Researcher: A lone histidine sits among the strands that form our site on CheW, a bacterial chemotaxis protein.

The target sequence is: MQTAEAKQQERHIVVFRLNGTLFALDIRNVQEIVQQSDIVQVPGAPLFILGIVNLRGRIMAVVDTKRLLGIGATPADKALVMVTQLGEHLVGFTVDAVEQVARITPDMVEPIGDLVTPEEARRLEGVLKLDGRLVLLLDATRLIDEETVVAAMAS

The starting minibinder, 69 residues long, is: NEEEEEEEAEEVLEEFKELLEDYKRTGDEEALDKVIDFFNEIIKNPEIFEAIQSEVFSMLREIAEEYEQ

Predicted starting complex, target first:
Amino acid sequence: MQTAEAKQQERHIVVFRLNGTLFALDIRNVQEIVQQSDIVQVPGAPLFILGIVNLRGRIMAVVDTKRLLGIGATPADKALVMVTQLGEHLVGFTVDAVEQVARITPDMVEPIGDLVTPEEARRLEGVLKLDGRLVLLLDATRLIDEETVVAAMAS
Amino acid sequence: NEEEEEEEAEEVLEEFKELLEDYKRTGDEEALDKVIDFFNEIIKNPEIFEAIQSEVFSMLREIAEEYEQ
């Protein structure tokens, strides 16, 4: 039996779309949402690294989230990007669209039952339903390791 | 035209700020829901969202973090 103070802590999530699937990240992990162009490719980087950009004086690695999750590829000419911070580095994750910001409670998040790819399984906190649709809740700390970002930005 | 679109975006931004100020004044869960609902309306209009996205998202993120604490 939990007290009222320990019952539920509400969270806000940013729901976004990749192809026909809804994903989310905790709003605390998303610093801004921006359109990016002129992404500079990094020779030798993994395919899911689209490249780097200069975001108002800071260098940011741009990740093709579809490739990261094993569900496709994003055209690189102009992309809607969710900006996150990993240690001292900015990392942008491409999305097809931002669908909504929603308030959720911990009891809405269920364990992942039927996973499509190991890459998704490694990066998911759980699954939840919003308005009759399934949303895959990503764990921002497990999206990409810092070593990969550092290597992309060193070239 | 572009001037009318820019003025519309500024009006939307000012309306968002008014809802945010109402939440800051009252602290009500209902007022926060109105801020979120209006943000979700903004993103349905790509021209307006692109024009003010950084500002409105930054403000929403800040108050959502304060609410969760």

How do they meet?

Modeller: The binder's second helix lies along target residues V98 to R103. Its third helix reaches that histidine, H12, and the target stretch from I27 to Q35. All structures and effects on binding here are computed from a model's assessment of the interface, and none is measured.

Researcher: Each variant builds on the best design so far. What does I43K/Q53F do to the starting binder?

Modeller: It is predicted to be very harmful. I43, on helix 2, originally rests against target V98 and E99, while Q53, on helix 3, grazes target I33 to Q35 and L80. The variant cannot be placed reliably, and either the new charge or the bulky ring could be responsible.

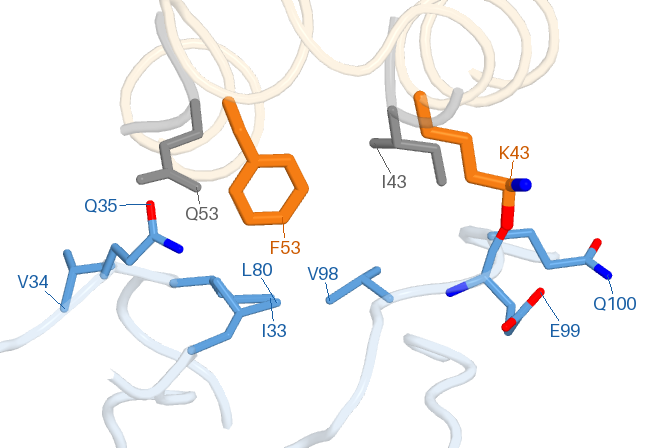
I43K/Q53F near target I33, Q35, V98 and E99, with old side chains gray, new ones orange and target residues blue. Each close-up shows one of several predicted models, with close polar atoms joined by dashes; the description keeps to bonds found in a majority of the models.

Researcher: What about Q53K/F57L/E68M, all on helix 3?

Modeller: Predicted binding is greatly reduced, with no dependable pose. Besides charging position 53, this removes the F57 ring from a largely hydrophobic patch around target V14, I27, V30 and I33, and the E68 carboxylate from target H12 and R28. The effects cannot be separated.

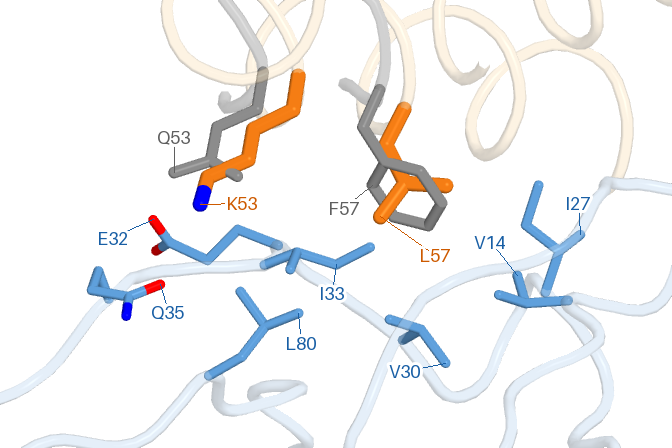
F57L and Q53K with target V14, I27, V30, I33 and Q35.

Researcher: And S54T, on the same helix?

Modeller: Predicted affinity increases sharply, and T54 is carried forward. Serine and threonine both only brush target E32, I33 and V34, so the contacts do not explain the gain.

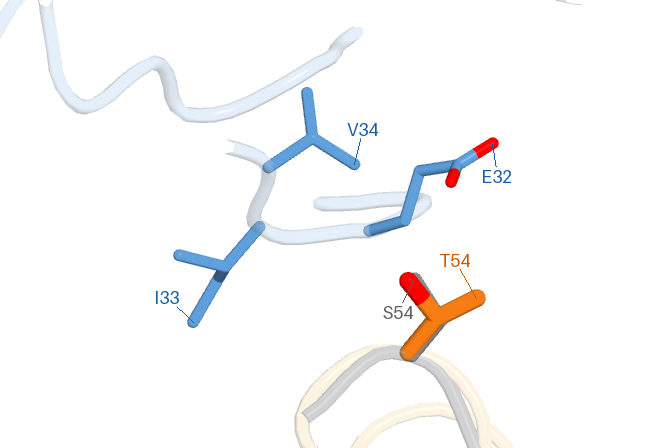
S54T beside target E32, I33 and V34.

Researcher: How does F39Y/I43L/Y67L fare?

Modeller: The predicted effect is negative. On helix 2, Y39 keeps the contact with target V101, and L43 trades target E99 for Q100. On helix 3, L67 loses tyrosine's hydrogen bond to target E10 and its packing against R103. Binder E29 also moves its salt bridge from target R103 to K7, so no single cause stands out.

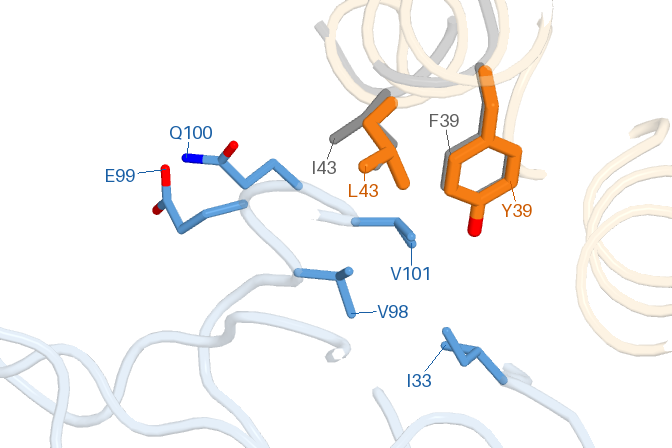
I43L and F39Y with target I33 and V98 to V101.

Researcher: What happens with N40Q, on helix 2?

Modeller: It is predicted to be severely damaging. N40 lies against target Q100 and hydrogen bonds to the backbone of V101, whereas the variant has no trustworthy placement. Glutamine has the same amide, but its extra methylene may carry it past that backbone partner.

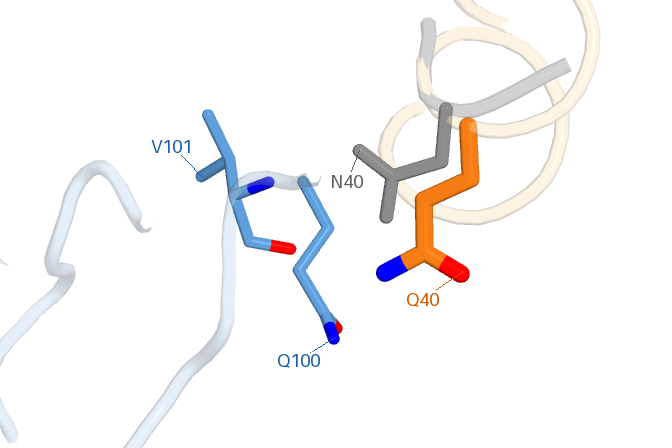
N40Q laid onto the earlier design's pose, beside target Q100 and V101.

Researcher: And A64S, on helix 3?

Modeller: Predicted affinity decreases steeply. The alanine methyl sits against target H12 and I27, and with serine the binding arrangement becomes uncertain. A hydroxyl probably pays a price for shedding water in this partly nonpolar spot.

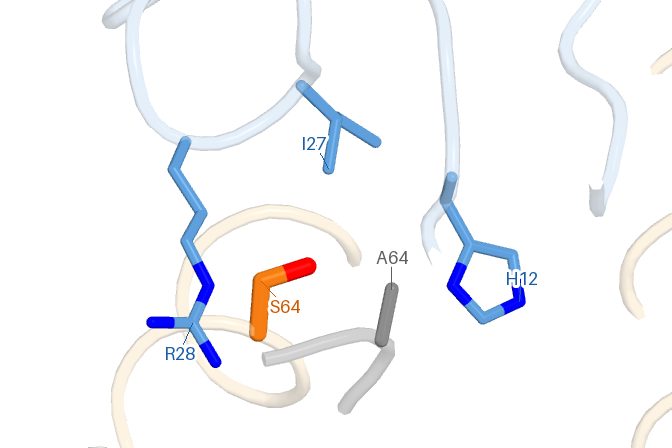
A64S overlaid on the earlier pose, with target H12, I27 and R28.

Researcher: What does E68S do, at the end of that helix?

Modeller: Its predicted effect is strongly negative. Glutamate hydrogen bonds to both the backbone and side chain of target H12 and forms a salt bridge with R28. Serine offers only a hydrogen bond to R28, apparently lacking the reach and charge to link the two.

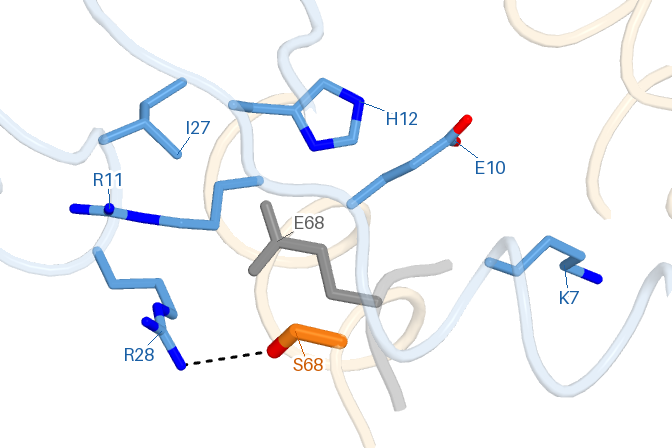
E68S among target E10, R11, H12 and R28.

Researcher: How about L60M, in the middle of helix 3?

Modeller: That mutation is predicted to be highly harmful. Leucine meets target V101, and methionine leaves no convincing pose. Both are hydrophobic, so shape or methionine's flexibility may be the problem.

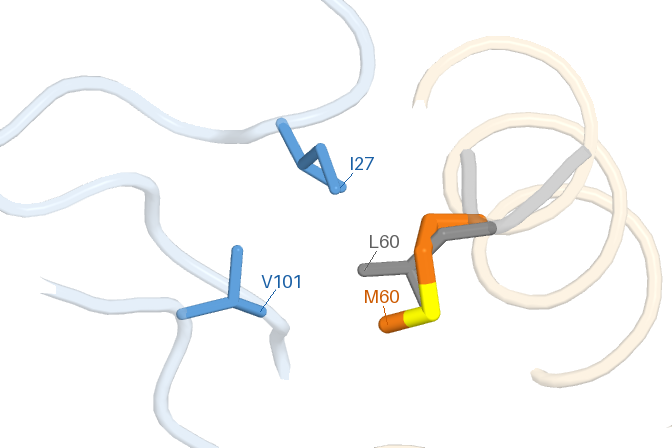
L60M with target I27 and V101.

Researcher: And Y67D?

Modeller: Predicted binding is much reduced. Tyrosine hydrogen bonds to target E10 and leans on R103, while aspartate touches target K7 instead. Binder A64 also loses contact with target I27. Losing the ring's broad surface, or putting an acid near target E10, could explain it.

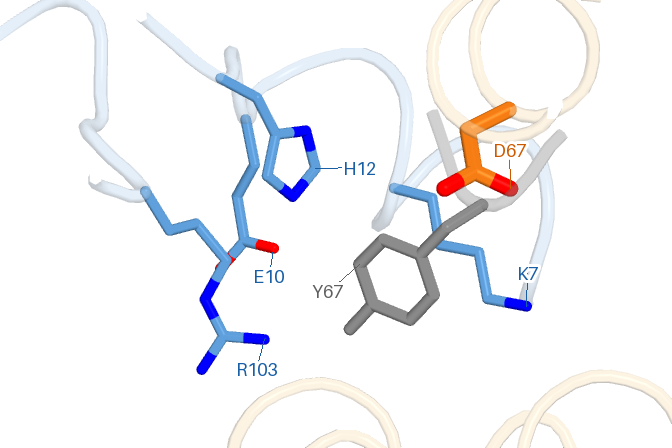
Y67D near target K7, E10, H12 and R103.

Researcher: What comes of F57Q/R61E, on helix 3?

Modeller: The pair is predicted to be very damaging, and no reliable complex emerges. Glutamine puts a polar group where F57 covers the hydrophobic patch. Glutamate cannot donate the hydrogen bonds that R61 makes to the backbone of target I27, R28 and V30. Either loss might suffice.

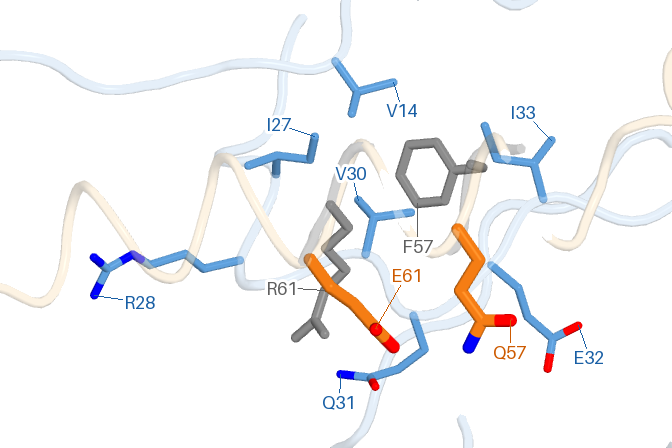
F57Q/R61E superimposed on the earlier pose, with target V14, I27, R28, V30 and I33.

Researcher: What about I36L/L60Y/Y67D?

Modeller: Predicted affinity decreases. L36, on helix 2, keeps target V101 and adds A102. Y60 also keeps target V101, reaches I27 and hydrogen bonds to H12, but D67 has no lasting target contact. The drop is smaller than with Y67D alone, so the other mutations may partly compensate.

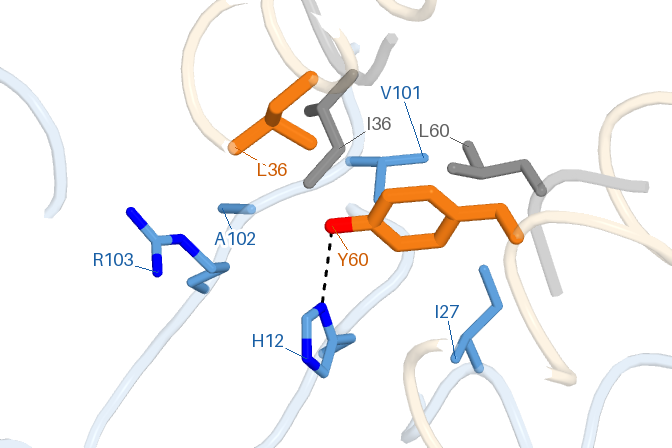
L60Y and I36L with target H12, I27, V101 and A102.

Researcher: And I36F/N40F/E68W?

Modeller: The predicted effect is heavily negative, leaving the binder's position unresolved. Large rings replace the isoleucine against target V101 and the polar groups that bond to the target backbone at V101 and H12. Crowding and lost hydrogen bonds are both plausible causes.

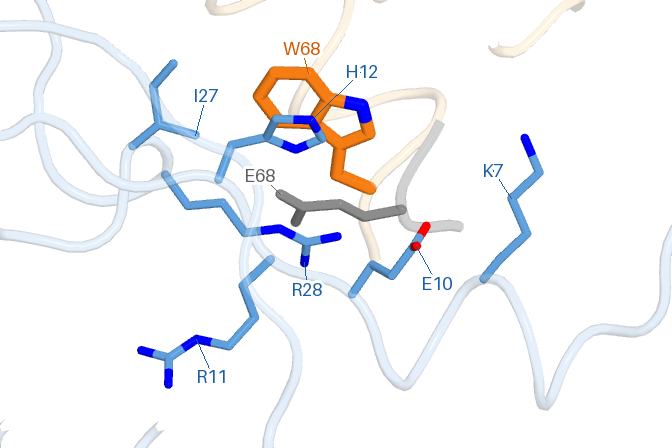
E68W laid onto the earlier pose, among target E10, R11, H12 and R28.

Researcher: How does E50M/A64I/Q69N fare?

Modeller: It is predicted to be helpful, and becomes the best design so far. I64 presents more hydrocarbon than alanine to the same target residues, H12 and I27. M50, on helix 3, touches target Q35 more lightly than glutamate, and position 69, in the terminal loop, still just skims target R28. A nonpolar preference at 64 would fit A64S too, but no mutation is isolated here.

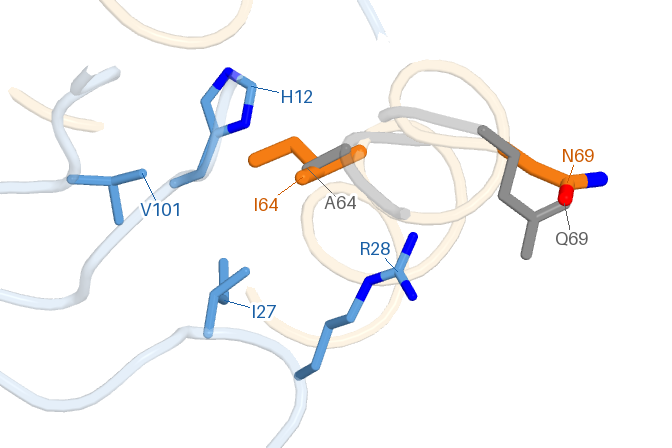
A64I and Q69N beside target H12, I27 and R28.

Researcher: What does I36Q do?

Modeller: Predicted binding is sharply reduced. Glutamine gives up isoleucine's packing against target V101 and hydrogen bonds to H12 instead. The new polar contact seems a poor exchange for covering the valine.

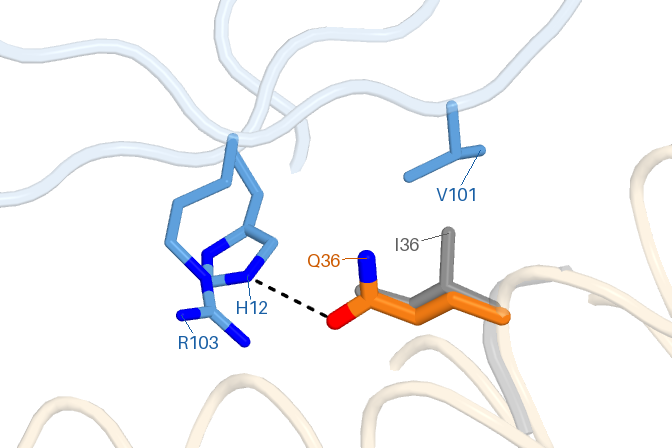
I36Q with target H12, V101 and R103.

Researcher: And I43V/E65I?

Modeller: This pair is predicted to be advantageous, and both mutations are kept. The smaller V43 holds target E99 but leaves V98, which binder F49 now contacts. On helix 3, I65 settles against target R28, which glutamate hardly reaches in the preceding design. Arginine's aliphatic stem can suit a hydrophobic neighbour, though either mutation could supply the gain.

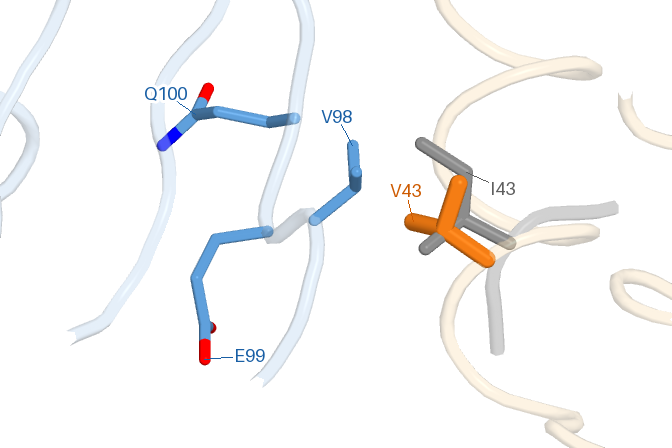
I43V next to target V98, E99 and Q100.

Researcher: What about K44R, on helix 2?

Modeller: Predicted binding is essentially unchanged, so K44 stays. Neither side chain makes a persistent contact with the target, and the charge is the same.

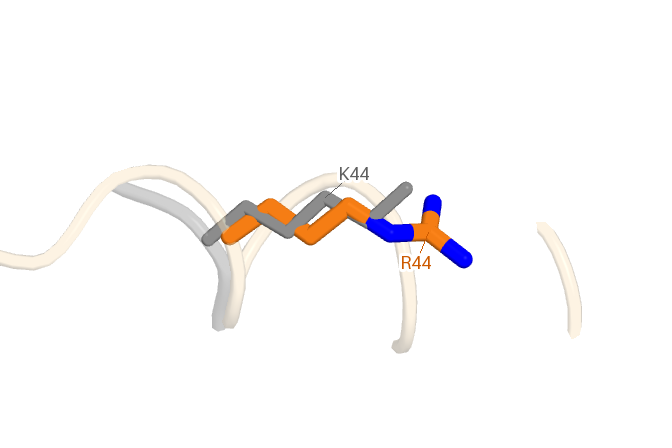
K44R, with no target residue close enough to draw.

Researcher: And E29K, on the same helix?

Modeller: It is predicted to be tolerated, without a clear gain, so E29 stays. Glutamate forms a salt bridge with target R103 while sitting near the like charge of target E10. Lysine pairs with E10 and sits near R103, so attraction and repulsion probably just swap places.

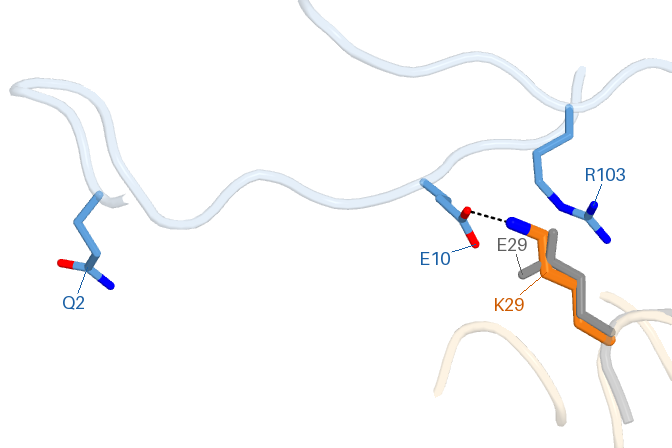
E29K with target Q2, E10 and R103.

Researcher: Which design comes out best overall?

Modeller: The one carrying I43V/E50M/S54T/A64I/E65I/Q69N, whose predicted binding is greatly improved over the start. In its confidently modelled interface, T54 hydrogen bonds to the backbone of target I33.

Its sequence is: NEEEEEEEAEEVLEEFKELLEDYKRTGDEEALDKVIDFFNEIVKNPEIFMAIQTEVFSMLREIIIEYEN

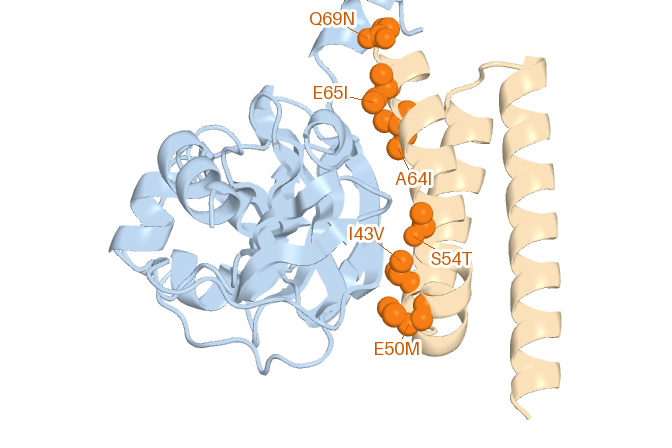
The whole final complex, with the target pale blue, the binder pale orange and side chains that differ from the start as orange spheres.

Researcher: So what does this target want from a binder?

Modeller: The predictions favor hydrophobic packing alongside precise hydrogen bonds to the target's backbone. Single mutations support binder I36 and L60 against target V101, the short amide of N40 at that valine's backbone, threonine at 54, and E68 linking target H12 and R28. They also favor tyrosine over aspartate at 67, although the final design does without its hydrogen bond to target E10.

With evidence only from combined mutations, they favor aromatic F57 on the hydrophobic patch, R61 donating to the target backbone around R28, and branched nonpolar side chains at binder positions 43, 64 and 65. Positions 29 and 44 accept the swaps tried.

They argue against polar replacements at 36 or 64, a longer amide at 40, methionine at 60 and a short neutral side chain at 68. At this site, even a chemically conservative mutation can carry a large predicted cost.